# Designing a minibinder for the TRM112-like protein

This site on the multifunctional methyltransferase subunit TRM112-like protein mixes greasy methionine, leucine and phenylalanine side chains with charged groups and exposed loop backbone. A binder must cover the nonpolar surface without stranding polar groups away from water.

Target sequence: MKLLTHNMLTSHVKGVTKGYPLLIKATEVKVSEVEFNPNFVSRMIPKLEWSALVQAADGLGHLQDLPAELVTDYENNEDFLRKVHRVLLEVEVLEGCLQCPESGREFPISRGVPNMLLNEDEA

Starting 68-residue binder: QDEEVVKQLKEILKKYKLPKGDRKIVEQFINIYEEFEDNGDFYESEDFLEELVKVMRLLLKILKKILQ

Backbone model:
């Protein structure tokens, strides 16, 4: 699971109203090269919940130094866009779970794929 | 092939009354896929497209077993 995907995921457990962001509990993380596309990264940044991305990156440990606030004029800052690219697309959670911050419900991640489906009684 | 997964998930949403939480998850991934497709974003990030398709294939596989 890439952190771009994590940024878009919410818990839909029955009765949950504050199911975002999900807490990442990783047991296996991979970092791999992905071709850098500055235009894609620039277009994604305004769609992100930035604080959730920073918290996720910090929670995975020694991976990236993202600023707590977005830099101004980031579209012309290649060094910044490369850092965002690495965090969004090159960090992958292969094994672990995502935890709902309100209910504590855990969603398994296996082979990089989160299962967000609920049991009958919790949907 | 990727279009087929989205089509089958949409058919499930039409034919079955899914629990509200599961409906929201399926709709969320369809909407993400369609937004990225409409903007041409998949030409710029094939790796992200592959991840979305893997997630939707897992959703489809599980839902087909439940709804038998």
């Amino acid at each position: 699971m890439k952190l771009l995907t994590h940024n878009m995921l919410t818990s839909h457990v029955k009765g949950v109203t504050k199911g975002y962001p999900l807490l990442i509990k990783a047991t296996e993380v991979k970092v791999s090269e992905v071709e850098f596309n500055p235009n894609f990264v620039s277009r994604m940044i305004p769609k992100l919940e930035w604080s959730a991305l920073v918290q996720a990156a910090d929670g995975l440990g020694h991976l990236q130094d993202l600023p707590a606030e977005l830099v101004t004029d980031y579209e012309n800052n290649e060094d910044f866009l490369r850092k965002v690219h690495r965090v969004l697309l090159e960090v992958e959670v292969l094994e672990g779970c995502l935890q709902c911050p309100e209910s504590g419900r855990e969603f398994p991640i296996s082979r990089g794929v989160p299962n967000m489906l609920l049991n009958e009684d919790e949907a | 092939q990727d279009e087929e997964v989205v089509k089958q998930l949409k058919e499930i949403l039409k034919k079955y009354k899914l629990p509200k939480g599961d409906r929201k998850i399926v709709e969320q991934f369809i909407n993400i896929y369609e937004e990225f497709e409409d903007n041409g974003d998949f030409y710029e990030s094939e790796d992200f497209l592959e991840e979305l398709v893997k997630v939707m294939r897992l959703l489809l596989k599980i839902l087909k077993k439940i709804l038998q």

All structures and binding effects here are computed, not measured. Each round alters the template, the best design so far. Substitutions always belong to the binder, and those made together share one outcome.

## The faces of binder helices 2 and 3

Problem 1. Is Q28K+I32V+F36L predicted to bind the target more strongly?

Solution. Yes, it appears to, and it becomes the template. In helix 2, Lys28 trades glutamine's backbone hydrogen bond to target Met8 for packing, and Val32 keeps isoleucine's contact there. Leu36 only grazes target Phe40, whereas phenylalanine also reached Met8 and Met44. Binder Phe29 gains target Thr5, but the contacts do not clearly explain the improvement.

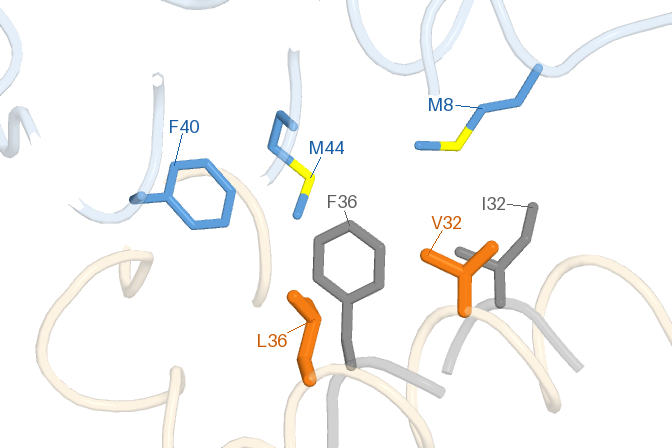
F36L and I32V near target Met8, Phe40 and Met44, with old side chains gray, new ones orange and target residues blue. Dashes in these pictures mark polar contacts in a single prediction; the text goes by what most predictions agree on, which may be fewer bonds.

Problem 2. Is D22W+I25Y+D47E predicted to strengthen or weaken binding?

Solution. It is predicted to weaken it greatly. Trp22 rests on target His12, abandoning aspartate's hold on Leu117 and the Leu118 backbone. Tyr25 gains target Leu9 and Thr10 but loses Met116, while Glu47 pairs with target Lys2. The pose shifts, perhaps to accommodate two bulky rings.

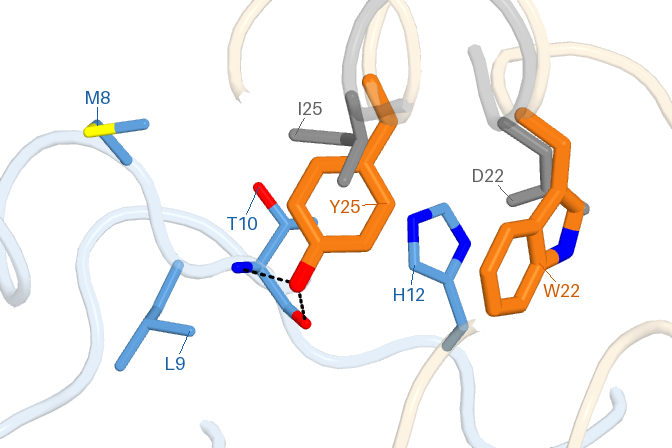
I25Y and D22W near target Leu9, Thr10 and His12, with the old binder laid onto the new pose.

Problem 3. After F29Y+E51I+V55M, does predicted binding go down?

Solution. Yes, sharply, and the pose is different. Tyr29 leaves target Thr5 and Leu9 for Met8, and Met55 moves from target Val113 and Pro114 to Leu9 and Met116. Ile51 cannot make glutamate's hydrogen bonds to target Thr5 and the Lys2 backbone, possibly removing an anchor.

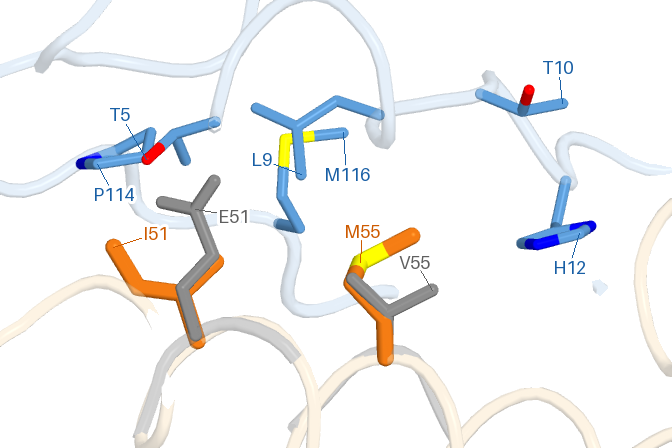
E51I and V55M near target Thr5, Leu9, Pro114 and Met116, with the old binder laid onto the new pose.

Problem 4. Does E44S+F48W+L63R show enhanced predicted affinity over the template?

Solution. No, it is greatly diminished. Ser44 forfeits a salt bridge to target Arg43. Trp48 keeps phenylalanine's packing on target Leu4 and Met8 and hydrogen-bonds to Thr5. Arg63 puts a charge where leucine met target Leu117, plausibly a poor match.

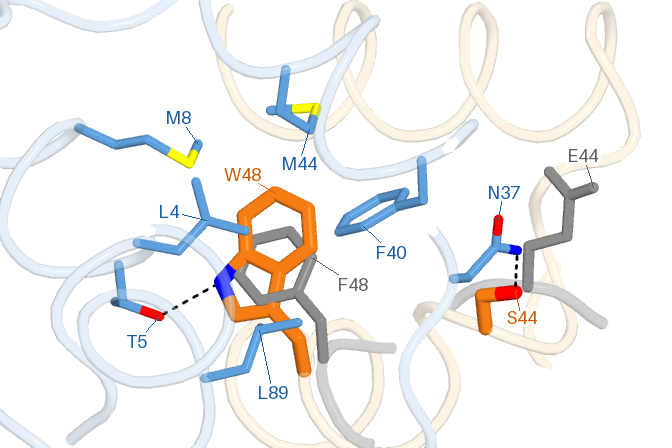
F48W and E44S near target Leu4, Thr5, Met8 and Asn37.

Problem 5. Should K28S+N39M+L58V be considered a predicted gain-of-binding variant?

Solution. No, it loses binding in the model. Met39 gains target Arg43, but Ser28 scarcely reaches target Met8, and Val58 keeps target Val113 while losing Asn115. The shorter side chains may leave gaps.

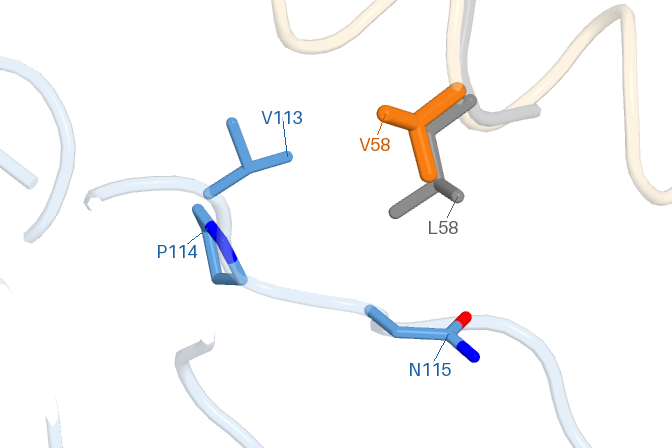
L58V beside target Val113, Pro114 and Asn115.

Problem 6. Is F48Y+L63E predicted to bind more strongly?

Solution. No, it appears far weaker, with no reliable pose from which to read contacts. The template's Phe48 covers target Leu4, Thr5 and Met8, and its Leu63 meets target Leu117. A hydroxyl and a carboxylate may be costly on these largely nonpolar surfaces.

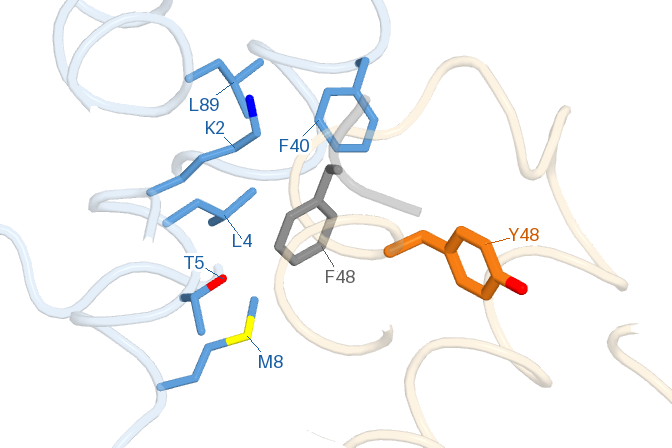
F48Y near target Leu4, Thr5 and Met8, with the variant laid onto the earlier pose.

## The loops and the charged rim

Problem 7. Is P19K+I25A+E35D predicted to strengthen or weaken binding?

Solution. It is predicted to strengthen it and becomes the template. The pose shifts, and loop residue Lys19 hydrogen-bonds to the backbone of target Val13 and Val16, where proline had packed on Ala123. Ala25 largely surrenders isoleucine's packing on target His12 and Met116, perhaps making room for binder Asp22 to bond to His12. Asp35 lies against target Arg43, Met44 and Lys47, its salt bridge moving from Lys47 to Arg43. Binder Lys24 also pairs with target Glu49.

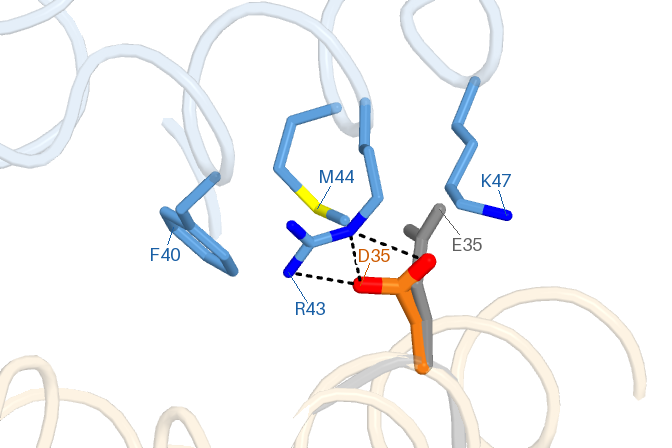
E35D near target Arg43, Met44 and Lys47, with the old binder laid onto the new pose.

Problem 8. After K28R+S45Y, does predicted binding go down?

Solution. No, it goes up, and this becomes the template. Arg28 keeps lysine's contacts with target Met8 and the Lys47 backbone, and its branched guanidinium adds hydrogen bonds to Asn7 and Tyr20. Loop residue Tyr45 covers target Phe40, which serine only brushed, and Leu89. Either substitution could account for the gain.

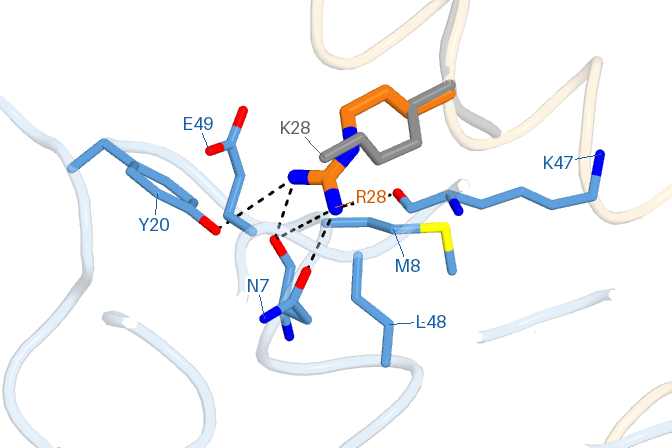
K28R among target Asn7, Met8, Tyr20 and Lys47.

Problem 9. Does D35R+D47N show enhanced predicted affinity over the template?

Solution. No, it is greatly diminished, and the pose shifts. Asp35 had bridged both target Arg43 and Lys47, whereas Arg35 finds no stable contact, probably repelled by them. Neutral Asn47 loses the salt bridge to target Lys2.

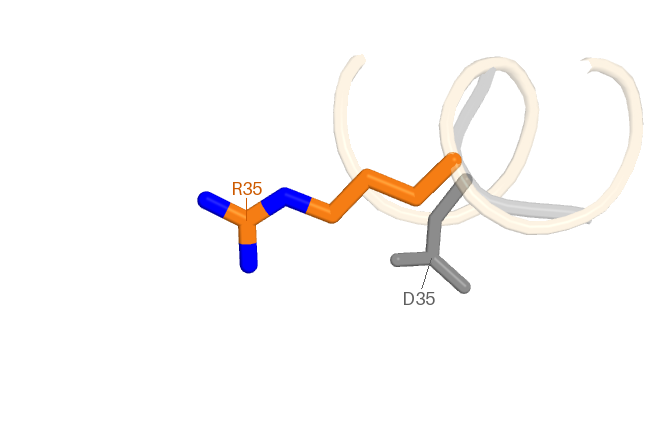
D35R, with the old binder laid onto the new pose and no target residue near enough to draw.

## Helix 3 and its surroundings

Problem 10. Should N39Y+E51W+L58N be considered a predicted gain-of-binding variant?

Solution. No, modelled binding falls steeply, and the pose shifts. Tyr39 adds hydrogen bonds to target Phe40 and Arg43. Trp51, however, exchanges glutamate's hydrogen bonds for packing on target Thr5, Met8 and Leu9, possibly displacing binder Phe29. Polar Asn58 gives up most of leucine's contact with target Asn115, Met116 and Leu117.

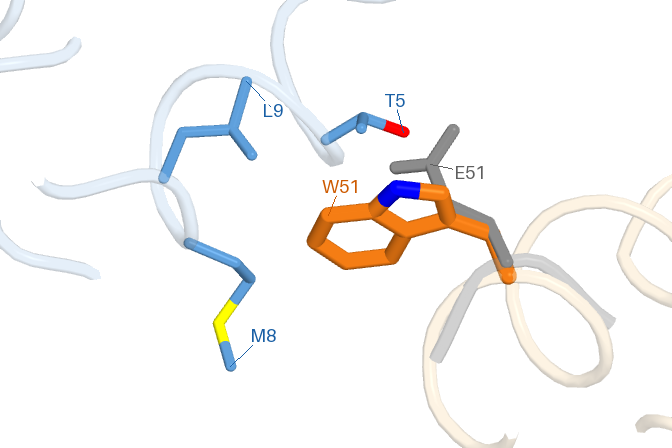
E51W near target Thr5, Met8 and Leu9, with the old binder laid onto the new pose.

Problem 11. Is L52A+L58M+L59I predicted to bind more strongly?

Solution. No, it appears comparable, so the template stays. Position 52 hardly touches the target either way. Met58 preserves leucine's contacts, and Ile59 keeps target His12 while adding Met116. Conservative nonpolar exchanges seem tolerated here.

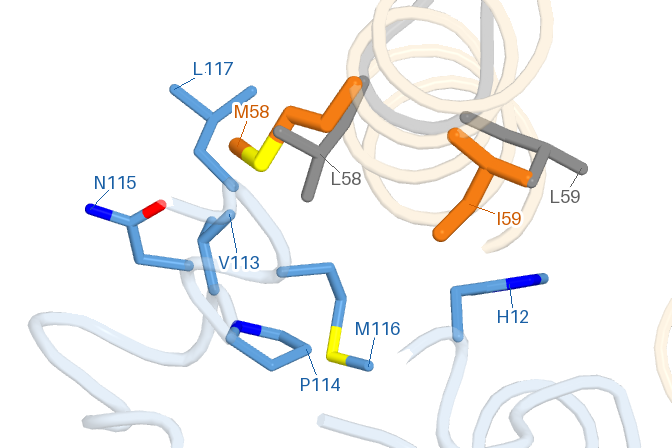
L58M and L59I near target His12, Asn115, Met116 and Leu117.

Problem 12. Is D22H+F48W+Q68E predicted to strengthen or weaken binding?

Solution. It is predicted to weaken it. His22 retains the bond to target His12, and position 68 had little contact to lose. Trp48 trades target Leu89 for Phe40 and a bond to Thr5, while binder Phe29 loses Thr5. The larger ring may disturb its neighbours, though the cause is unclear.

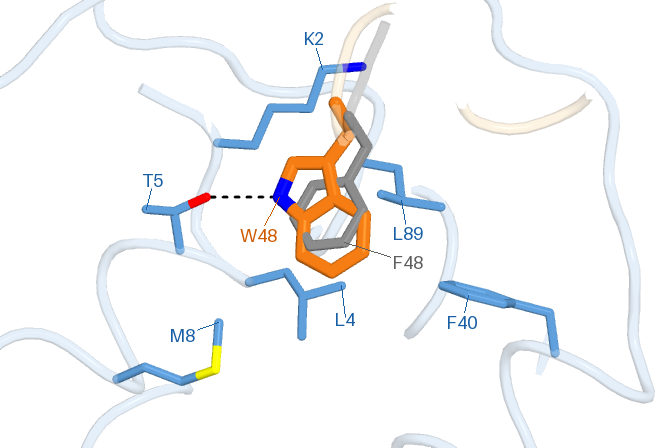
F48W near target Leu4, Thr5, Phe40 and Leu89.

Problem 13. After K24Q+L52P, does predicted binding go down?

Solution. Yes, sharply. Gln24 loses the salt bridge to target Glu49. Pro52 touches target Met8 more than leucine did, but proline lacks a backbone NH and probably strains helix 3. Alanine's tolerance there fits that reading.

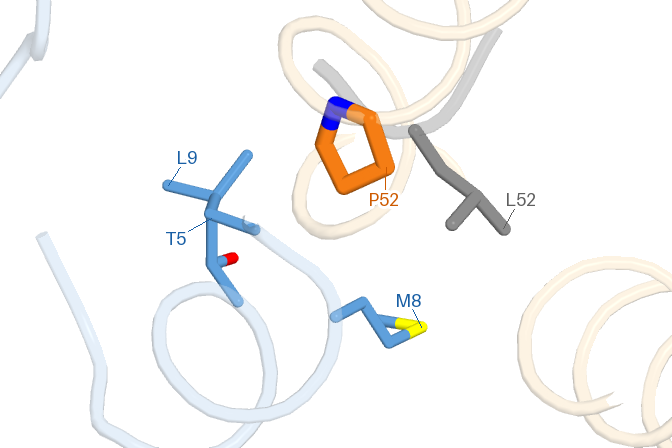
L52P near target Thr5, Met8 and Leu9, with the old binder laid onto the new pose.

Problem 14. Does K19R+E51K show enhanced predicted affinity over the template?

Solution. No, it is comparable and is not kept. Arg19 still bonds to target backbone, now at His12 and Val13. Lys51 loses glutamate's hydrogen bonds but turns a like-charge encounter with target Glu92 into a salt bridge. That may be compensation which isoleucine and tryptophan cannot offer.

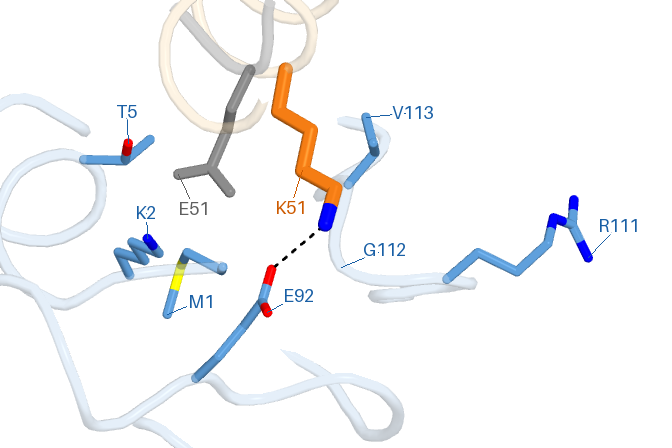
E51K near target Lys2, Thr5, Glu92 and Val113.

## Around target Met8

Problem 15. Should F29I+K54F be considered a predicted gain-of-binding variant?

Solution. No, predicted binding is neutral, and the template stands. Ile29 keeps target Met8 but loses Thr5 and Leu9. Phe54 packs on target Val113, which lysine only skimmed, and binder Val55 picks up Leu9. These changes may cancel.

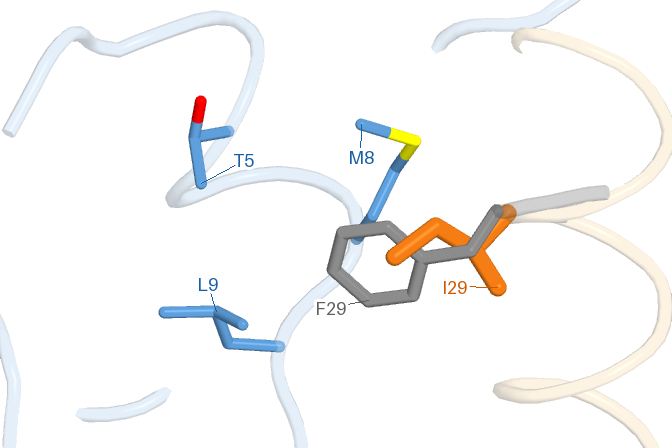
F29I beside target Thr5, Met8 and Leu9.

Problem 16. Is F29H+D41Q predicted to bind more strongly?

Solution. No, it appears weaker. His29 loses target Thr5 and Leu9 and bonds to the Met8 backbone, as tyrosine did, suggesting that polar rings suit this patch poorly. Gln41 also reduces a salt bridge with target Arg43 to a hydrogen bond.

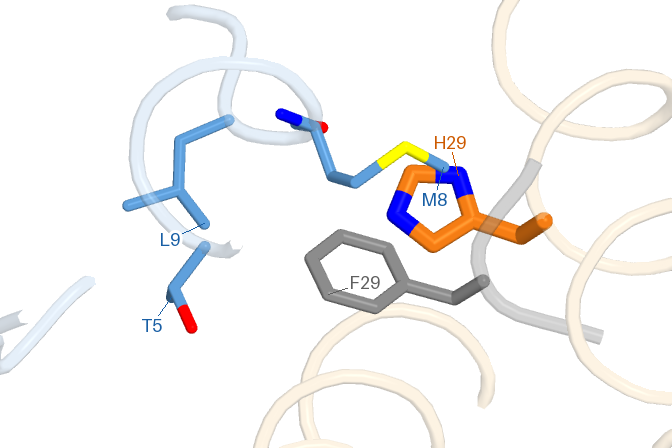
F29H beside target Thr5, Met8 and Leu9.

Problem 17. Is R28K+D47E+K54R predicted to strengthen or weaken binding?

Solution. Neither; predicted binding stays about the same, and the template remains. Lys28 replaces arginine's hydrogen bonds with a salt bridge to target Glu49, so arginine seems dispensable. Glu47 retains the pairing with target Lys2, and Arg54 packs on target Val113.

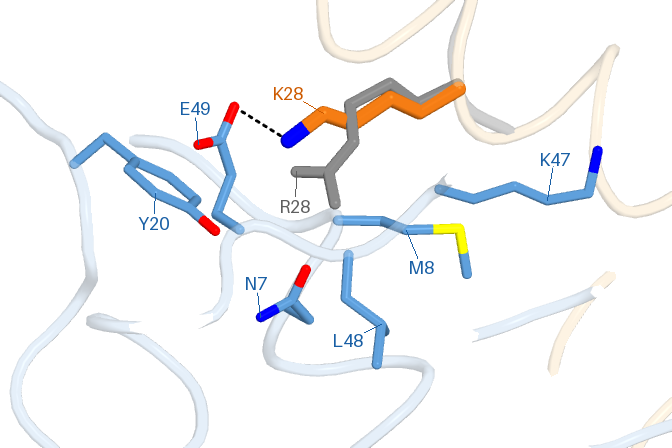
R28K among target Asn7, Met8, Tyr20 and Glu49.

## What this target wants

The best design comes from round 8. It carries P19K+I25A+Q28R+I32V+E35D+F36L+S45Y and is predicted to bind far better than the start, with a confidently modelled interface.

Final sequence: QDEEVVKQLKEILKKYKLKKGDRKAVERFINVYEDLEDNGDFYEYEDFLEELVKVMRLLLKILKKILQ

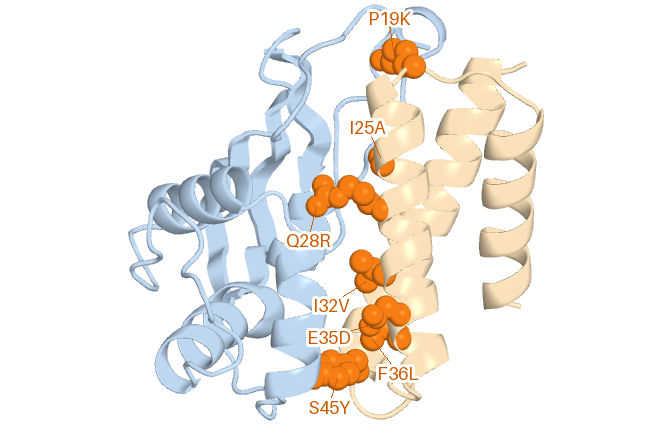
The final complex, with the target pale blue, the binder pale orange and side chains differing from the start as orange spheres.

The predictions favor a nonpolar centre: binder Phe29 and Val32 over target Met8, Tyr45 and Phe48 around target Leu89, and leucine or methionine at 58, with Ile62, along target Met116 and Leu117.

Around it, they favor complementary charges: binder Asp35 and Asp41 facing target Arg43, an acid at 47 facing target Lys2, and Lys24 facing target Glu49. Lysine or arginine suits binder positions 19 and 28, and position 51 accepts glutamate or lysine, each with a polar partner.

They disfavor bulk at binder positions 22 and 25, polar rings at 29, larger rings at 48, nonpolar groups at 51, short side chains at 58, positive charge at 35, charge at 63 and proline within helix 3. Since every substitution came in combination, each preference remains an inference.